# Side-chain swaps in an antibody against a DUF507 protein

The target is a DUF507 domain-containing protein from Acidobacteriota: MQFQREYVAYMAKQVLKRLTDDGLITFEQPDYVIEVINQVMLEELSVEDRINDEVRKILEEHGNQMKELGASYEDAFKAIKKELVRQRKVIL

The starting binder is an antibody Fv: VH: QVQLVQSGAEVKKPGSSVKVSCKASGGSPGLAIISWVRQAPGQGLEYLGEVLPLLEATNYNKKFKGRVTITADKSTSTAYMELSSLRSEDTAVYYCARGDLIATPNGKHPEYWGQGTMVTVSS VL: DVVMTQSPLSLPVTLGQPASISCRSSQSLLSSDGYTYLNWFQQRPGQSPRRLIYKASNRASGVPDRFSGSGSGTDFTLKISRVEAEDVGVYYCMQDLKKPGTFGQGTKLEIK

Predicted starting complex, target first:
Amino acid sequence: MQFQREYVAYMAKQVLKRLTDDGLITFEQPDYVIEVINQVMLEELSVEDRINDEVRKILEEHGNQMKELGASYEDAFKAIKKELVRQRKVIL
Amino acid sequence: QVQLVQSGAEVKKPGSSVKVSCKASGGSPGLAIISWVRQAPGQGLEYLGEVLPLLEATNYNKKFKGRVTITADKSTSTAYMELSSLRSEDTAVYYCARGDLIATPNGKHPEYWGQGTMVTVSS
Amino acid sequence: DVVMTQSPLSLPVTLGQPASISCRSSQSLLSSDGYTYLNWFQQRPGQSPRRLIYKASNRASGVPDRFSGSGSGTDFTLKISRVEAEDVGVYYCMQDLKKPGTFGQGTKLEIK
């Protein structure tokens, strides 16, 4: 997780406050709306962590083969990550 | 389903070079390792080398010391193996193999083989 | 180079009976990462090779569970619990711990 959960929760509250204060939207269940915003934001911020974990698993499973190819861990990690991001059409 | 199709059989003279192609239909060209193996008539298997196209990283069997060059063209999903300074003992069937780095949903890493390319070196 | 030695080189087997092929490496195939880099390949008559077993005991994709690999260090075994007609071919062990990867001589399995 790139951000602390408390900061994400704070941001969710500020989004709701701004929407409500501007008079654009009213909510019958503001606590529920805050929780939905928080969960959506946490999911989006965790995408990079999930990609990183996947790259680590690939490199663990193929570690000797990468060594025999002369690929440094850092170079292999960056290249595999870039290709996974491209294939999954993810924005980081 | 991924299929690997290799170029056709070749007859070569000693001292020349041969370049065998291995084209993948389907699959992601960037997240695979392409290996080359040969088999002389009536003999066992012998490893030549491999490439990770993503990094252009290669690993060669030192027995061939500079005679083998393995490359990949991501735009055509094609890998190549070139063997130079051919000798009669290089007469063999040459195979390419592709191993994917990403597992299938059931946790297996798919591996695919080409049909083989006969290279005959004779004067 | 790591030398891979197989026995037997010829293995006639009755259909439905078990078969066992031994492979010995000239040095340990156990890596510091905890994996043992021993593979088994099958080559049916007139076909390309295919991997059966990787990292000593793991079956590759699409390989029937009648095939199993075992062993550690320098001594390895491929077992077929019940031989079927489609199992005819040549079986190779192969190490990929130390470059270059090297194969055993092959074991020809036949139905008698």

The site is mostly helical, running from Glu54 to Arg88 with a loop at Gly70 and Ala71. It mixes hydrophobic residues, including Ile58, Met66, Leu69, Ile80 and Leu84, with polar ones such as Glu61, His62, Asn64, Gln65 and Glu68.

H: and L: mark the binder's heavy and light chains, and unprefixed residues belong to the target. Numbering is sequential along each chain. All structures and outcomes here come from computation, and none has been measured. Each mutant is made from the running best, initially the starting binder, and compared with it.

## 1. H:H109Y

Q: H:His109, in CDR-H3, hydrogen-bonds to Glu61. Is H:H109Y expected to increase affinity for the target?

A: No; a decrease is expected, and the starting binder stays. The mutant cannot be placed reliably on the target, so there are no new contacts to explain the drop.

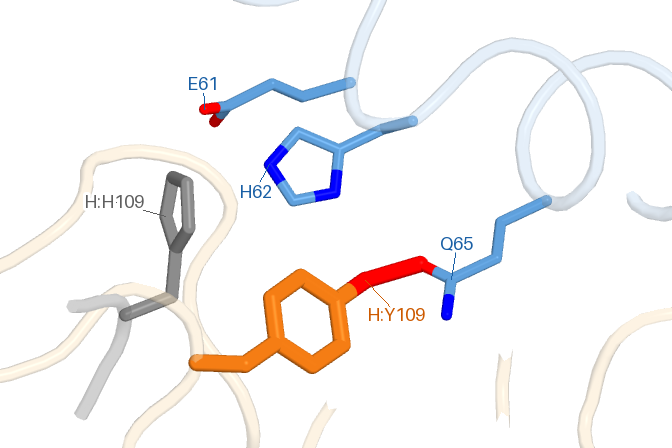
H:H109Y is shown with the old side chain in gray, the new one in orange, and target residues Glu61, His62 and Gln65 in blue. Throughout, dashed lines are the polar contacts of just the one model drawn; the text counts only contacts that most of the models share.

## 2. L:D96F

Q: L:Asp96, in CDR-L3, hydrogen-bonds to Asn64 through its backbone. Is the L:D96F mutant predicted to hold onto the target as well as before?

A: No, it is predicted to hold on far less well and is set aside. No dependable binding arrangement emerges. Since the original contact uses the backbone, the bulky ring may act indirectly by disturbing the loop's shape.

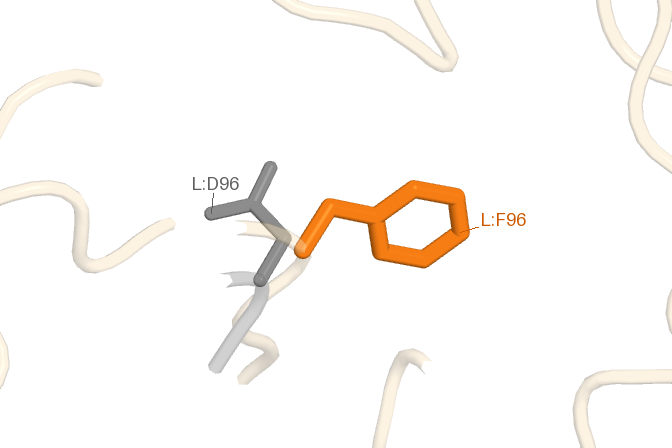
L:D96F is shown with the mutant overlaid on the earlier design's pose.

## 3. H:N59Q

Q: H:Asn59, in CDR-H2, rests against Glu68 and Leu69. What does H:N59Q do to the predicted strength of the complex?

A: Nothing notable, so the swap is not kept. Glutamine touches the same residues, which probably makes it an adequate substitute. Elsewhere, H:Glu50 loses its hydrogen bond to Gln65 and H:Ile102 leaves Leu84, at no evident cost.

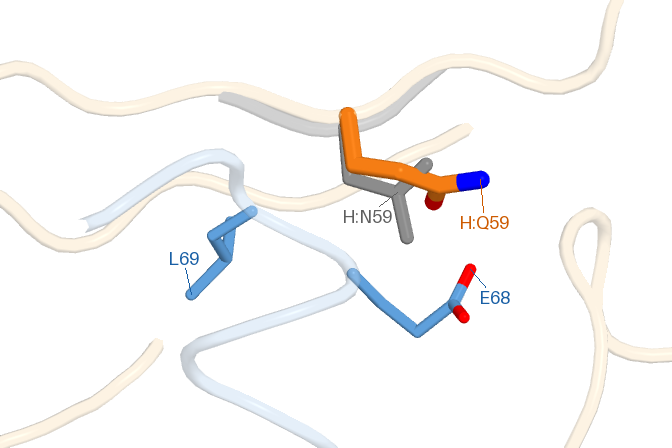
H:N59Q is shown beside Glu68 and Leu69.

## 4. H:A57K

Q: H:Ala57, in CDR-H2, sits against Leu69. Is H:A57K expected to increase affinity?

A: Yes, an increase is expected, and this mutant becomes the running best. Lysine touches both Leu69 and Gly70, while H:Leu52 gains contact with Leu69 and H:Asn59 loses contact with Glu68. The long, flexible side chain probably covers more of the target's loop than alanine can.

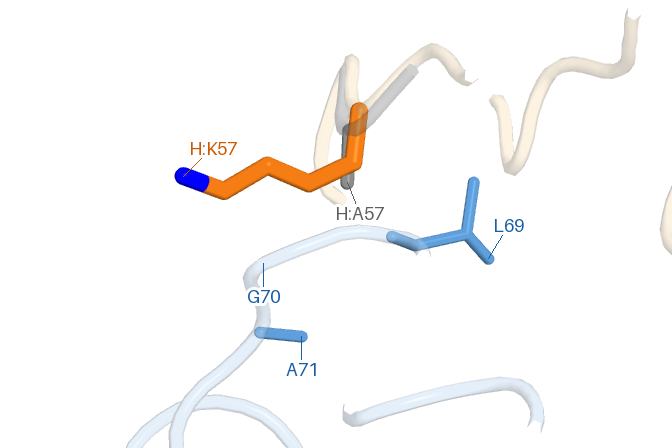
H:A57K is shown with Leu69, Gly70 and Ala71.

## 5. H:T58S

Q: H:Thr58, in CDR-H2, only grazes Leu69. Is the H:T58S mutant predicted to hold on as well as before?

A: Yes, just as well by computation, leaving the running best unchanged. Serine also grazes Leu69, suggesting that threonine's extra methyl group contributes little.

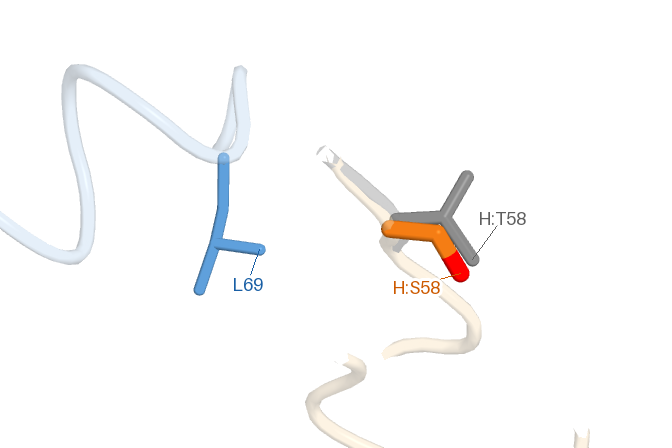
H:T58S is shown next to Leu69.

## 6. H:G30H

Q: H:Gly30, in CDR-H1, has only faint contact with Glu83. What does H:G30H do to the modelled strength of the complex?

A: Nothing notable, and glycine stays. Histidine lies against Glu83 and hydrogen-bonds to it, but that bond may do little more than replace bonds to water.

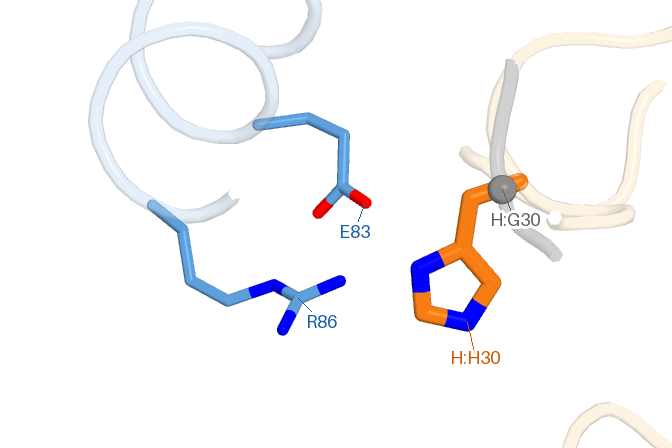
H:G30H is shown with Glu83 and Arg86.

## 7. L:A60D

Q: L:Ala60, in CDR-L2, has no consistent contact with the target. Is L:A60D expected to raise affinity?

A: No; no change is expected, and the swap is dropped. Aspartate also stays clear of the target, probably too far away for its charge to matter. L:Lys99 stops packing against Glu68 without apparent penalty.

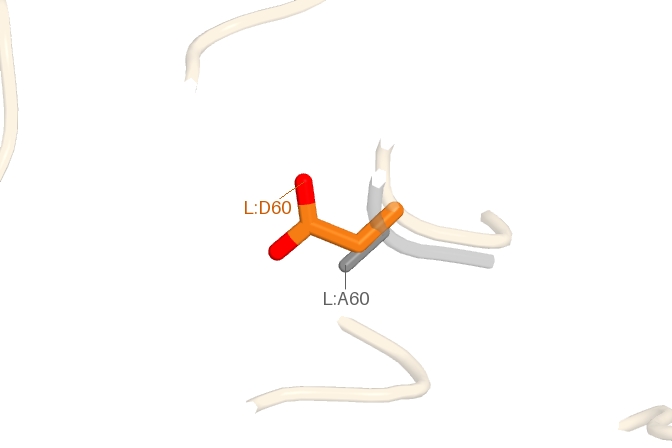
L:A60D is shown in close-up, with no target residue near enough to draw.

## 8. H:K57F

Q: H:Lys57 lies along Leu69 and Gly70. Is the H:K57F mutant predicted to hold on as well as before?

A: No, its predicted hold is far weaker, so lysine stays. The mutant's position on the target is too uncertain to read contacts from. A broad, rigid ring may not fit a space that accepts small alanine or flexible lysine.

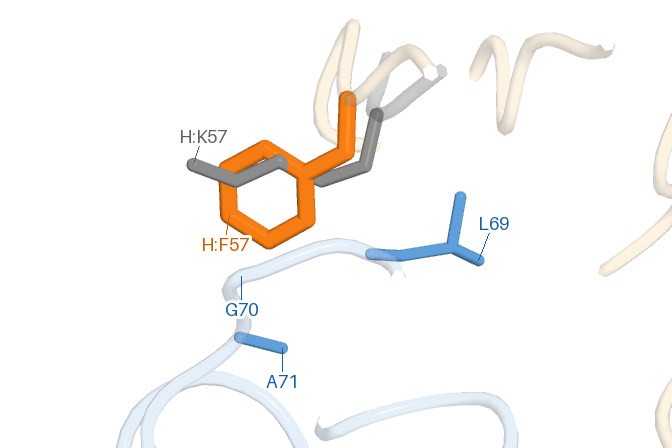
H:K57F is shown with Leu69, Gly70 and Ala71.

## 9. H:H109Y and L:K99S

Q: H:His109 hydrogen-bonds to Glu61. L:Lys99, in CDR-L3, packs against Glu68 and hydrogen-bonds to it, both through its own backbone and to that of Glu68. What do H:H109Y and L:K99S together do to the predicted strength of the complex?

A: They strengthen it in the prediction, and both join H:A57K in the running best. H:Tyr109 lies against Glu61 and His62, while L:Ser99 keeps only the bond from its own backbone to Glu68. L:Lys55 gains a salt bridge with Glu61, H:Ile33 gains packing with Leu69, and H:Asn59 regains Glu68.

H:H109Y alone lowers predicted affinity in the starting binder, so its effect may depend on its surroundings. L:K99S is not tested alone, and neither swap can take the credit.

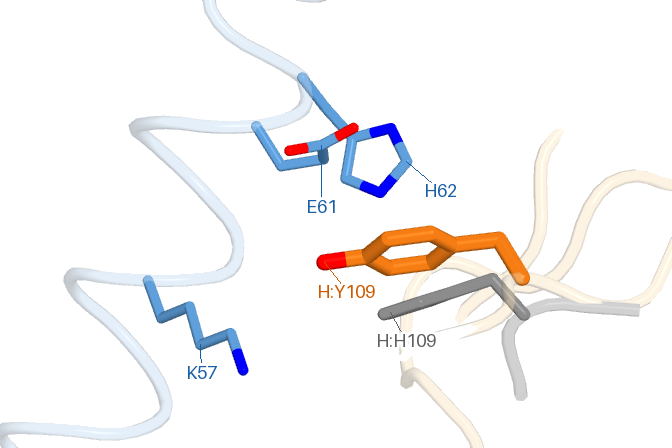
H:H109Y is shown with target residues Lys57, Glu61 and His62.

## 10. H:L101N

Q: H:Leu101, in CDR-H3, nestles against His62 and Met66, and its backbone hydrogen-bonds to His62. Is H:L101N expected to increase affinity?

A: No; a large decrease is expected, and leucine stays. Asparagine makes no lasting target contact. H:Leu31 loses Leu84, H:Lys57 loses Gly70, and H:Glu50 loses its bond to Gln65. H:Ile102 now touches Ile58 and H:Asn59 bonds to the Glu68 backbone, but these do not compensate. A polar amide probably cannot replace leucine's hydrophobic packing.

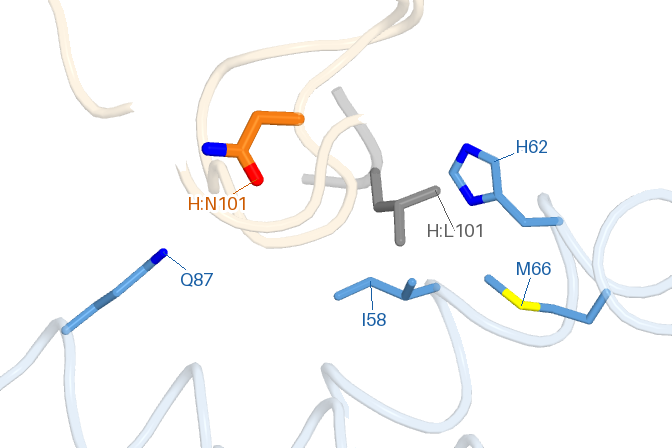
H:L101N is shown with Ile58, His62, Met66 and Gln87.

## 11. H:N59W

Q: H:Asn59 touches Glu68 and Leu69. Is the H:N59W mutant predicted to hold on as well as before?

A: Yes, its predicted hold is about the same, and the running best stands. Tryptophan touches the same pair, suggesting there is room for bulk but little reward. Elsewhere, H:Glu50 comes near the like-charged Glu68, H:Leu31 loses Leu84, and H:Leu101 loses its backbone bond to His62.

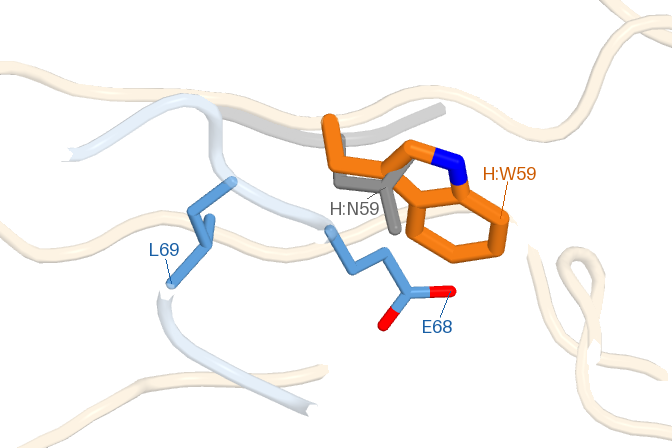
H:N59W is shown beside Glu68 and Leu69.

## 12. H:D100S

Q: H:Asp100, in CDR-H3, just brushes His62. What does H:D100S do to the computed strength of the complex?

A: Nothing notable, so aspartate stays. Serine's contact with His62 is equally slight, which suggests that the interface makes little use of the charge here.

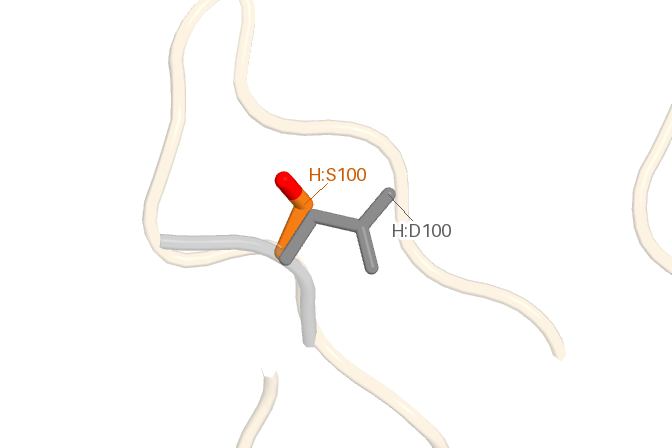
H:D100S is shown in close-up, with no target residue near enough to draw.

## 13. H:N59D

Q: H:Asn59 still rests against Glu68 and Leu69. Is H:N59D expected to increase affinity?

A: No; no change is expected, and asparagine stays. Aspartate only skims those residues, perhaps repelled by Glu68, and H:Leu101 loses its backbone bond to His62. With glutamine, tryptophan and aspartate all tolerated, this position seems to matter little.

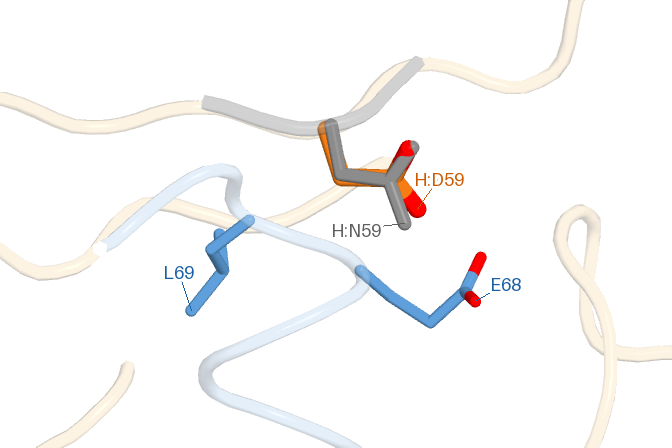
H:N59D is shown beside Glu68 and Leu69.

## 14. H:L54I and L:Y35N

Q: H:Leu54, in CDR-H2, covers Ala79, Ile80 and Glu83, while L:Tyr35, in CDR-L1, grazes Glu60. Is the mutant with H:L54I and L:Y35N predicted to hold on as well as before?

A: Yes, just as well in the prediction, and neither swap is carried forward. Isoleucine keeps Ala79 and Ile80 but loses Glu83, L:Asn35 has no persistent target contact, and H:Asn59 gains a bond to the Glu68 backbone. Keeping the hydrophobic contacts may be enough, though the swaps could also offset each other.

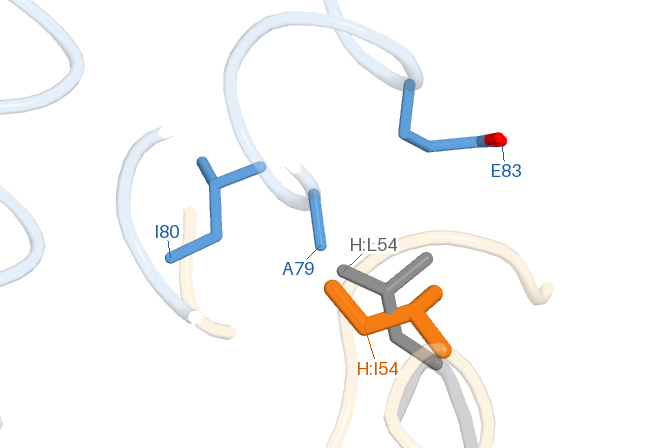
H:L54I is shown with Ala79, Ile80 and Glu83.

## 15. H:G99L

Q: H:Gly99, in CDR-H3, has no regular contact with the target. What does H:G99L do to the predicted strength of the complex?

A: It strengthens the modelled complex, giving a new running best. H:Leu99 reaches His62, H:Leu101 and H:Tyr109 both gain contact with Ile58, and H:Glu50 packs against Gln65, although H:Leu101 loses its backbone bond to His62. Leucine probably fills space that glycine leaves empty, and it may also steady the loop.

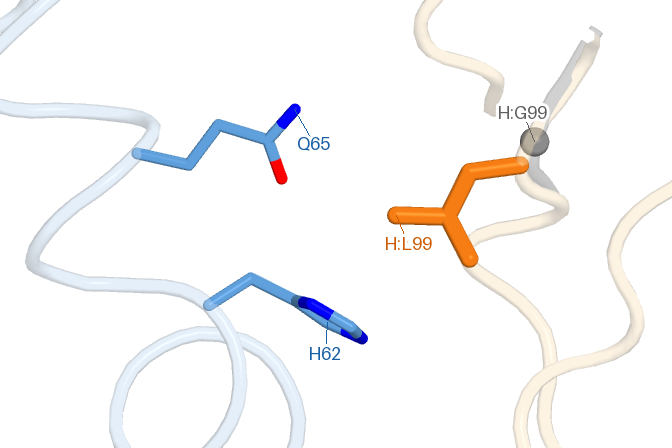
H:G99L is shown with His62 and Gln65.

## 16. H:L101H

Q: H:Leu101 now sits against Ile58, His62 and Met66. Is H:L101H expected to increase affinity?

A: No; a large decrease is expected, and leucine stays. Histidine merely brushes His62. H:Leu31 loses Leu84, H:Ile33 loses Leu69, and H:Glu50 loses its bond to Gln65. New contacts do not make up the loss: H:Leu52 with Leu69, H:Asp100 with Gln65, and a bond from H:Lys57 to the Gly70 backbone. Like asparagine, histidine seems too polar, or poorly shaped, for this largely hydrophobic patch.

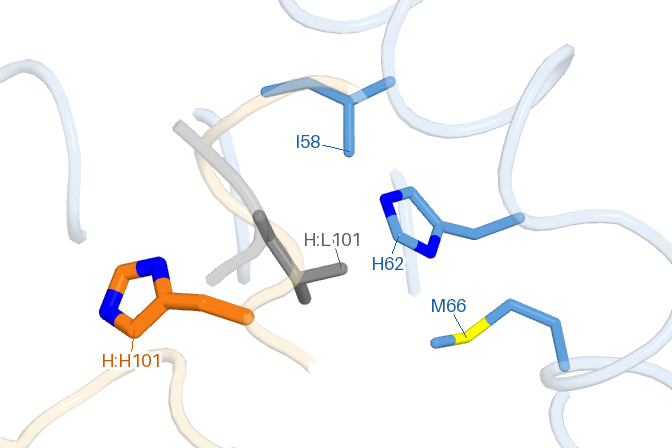
H:L101H is shown with Ile58, His62 and Met66.

## 17. L:L97F

Q: L:Leu97, in CDR-L3, hydrogen-bonds to Asn64 through its backbone. Is the L:L97F mutant predicted to hold on as well as before?

A: Yes, its predicted hold is much the same, and the running best stands. Phenylalanine keeps the backbone bond, so the ring probably fits without disturbing the loop.

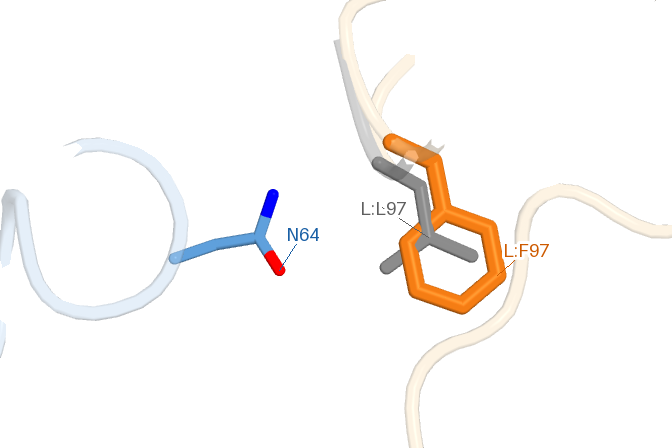
L:L97F is shown next to Asn64.

## The overall best design

The best design carries H:A57K, H:G99L, H:H109Y and L:K99S. It is predicted to bind far better than the starting binder, and its interface is modelled with confidence.

Its sequence is: VH: QVQLVQSGAEVKKPGSSVKVSCKASGGSPGLAIISWVRQAPGQGLEYLGEVLPLLEKTNYNKKFKGRVTITADKSTSTAYMELSSLRSEDTAVYYCARLDLIATPNGKYPEYWGQGTMVTVSS VL: DVVMTQSPLSLPVTLGQPASISCRSSQSLLSSDGYTYLNWFQQRPGQSPRRLIYKASNRASGVPDRFSGSGSGTDFTLKISRVEAEDVGVYYCMQDLKSPGTFGQGTKLEIK

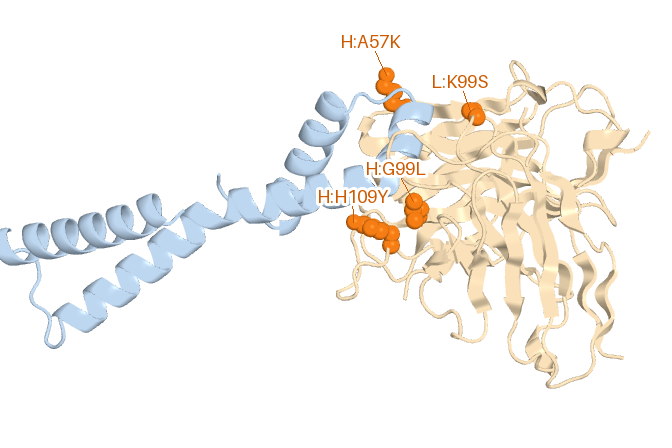
The whole final complex is shown with the target in pale blue, the binder in pale orange, and side chains that differ from the start as orange spheres.

## What this target wants from a binder

The predictions favor hydrophobic packing from CDR-H3 against Ile58, His62 and Met66. H:Leu101 is the clearest requirement, and H:Leu99 improves on glycine. H:Tyr109 adjoins them, though it is favored only as tested together with L:Ser99 in a binder carrying H:Lys57.

At Leu69 and Gly70, the predictions favor the long, flexible H:Lys57. H:Leu31, H:Leu54 and H:Leu55 cover the helix from Ala76 to Leu84. Polar contacts complete the modelled interface: H:Glu50 with Gln65, L:Tyr35 with Glu60, L:Lys55 with Glu61, and the CDR-L3 backbone with Asn64 and Glu68. Most of these supporting contacts are not tested individually.

The predictions argue against polar replacements for H:Leu101, and against phenylalanine in place of H:Lys57 or L:Asp96. They are indifferent to the swaps tried at H:Gly30, H:Thr58, H:Asn59, H:Asp100, L:Ala60 and L:Leu97. Overall, they favor well-fitted packing around His62, Met66 and Leu69 over an extra hydrogen bond or more bulk at these tolerant positions.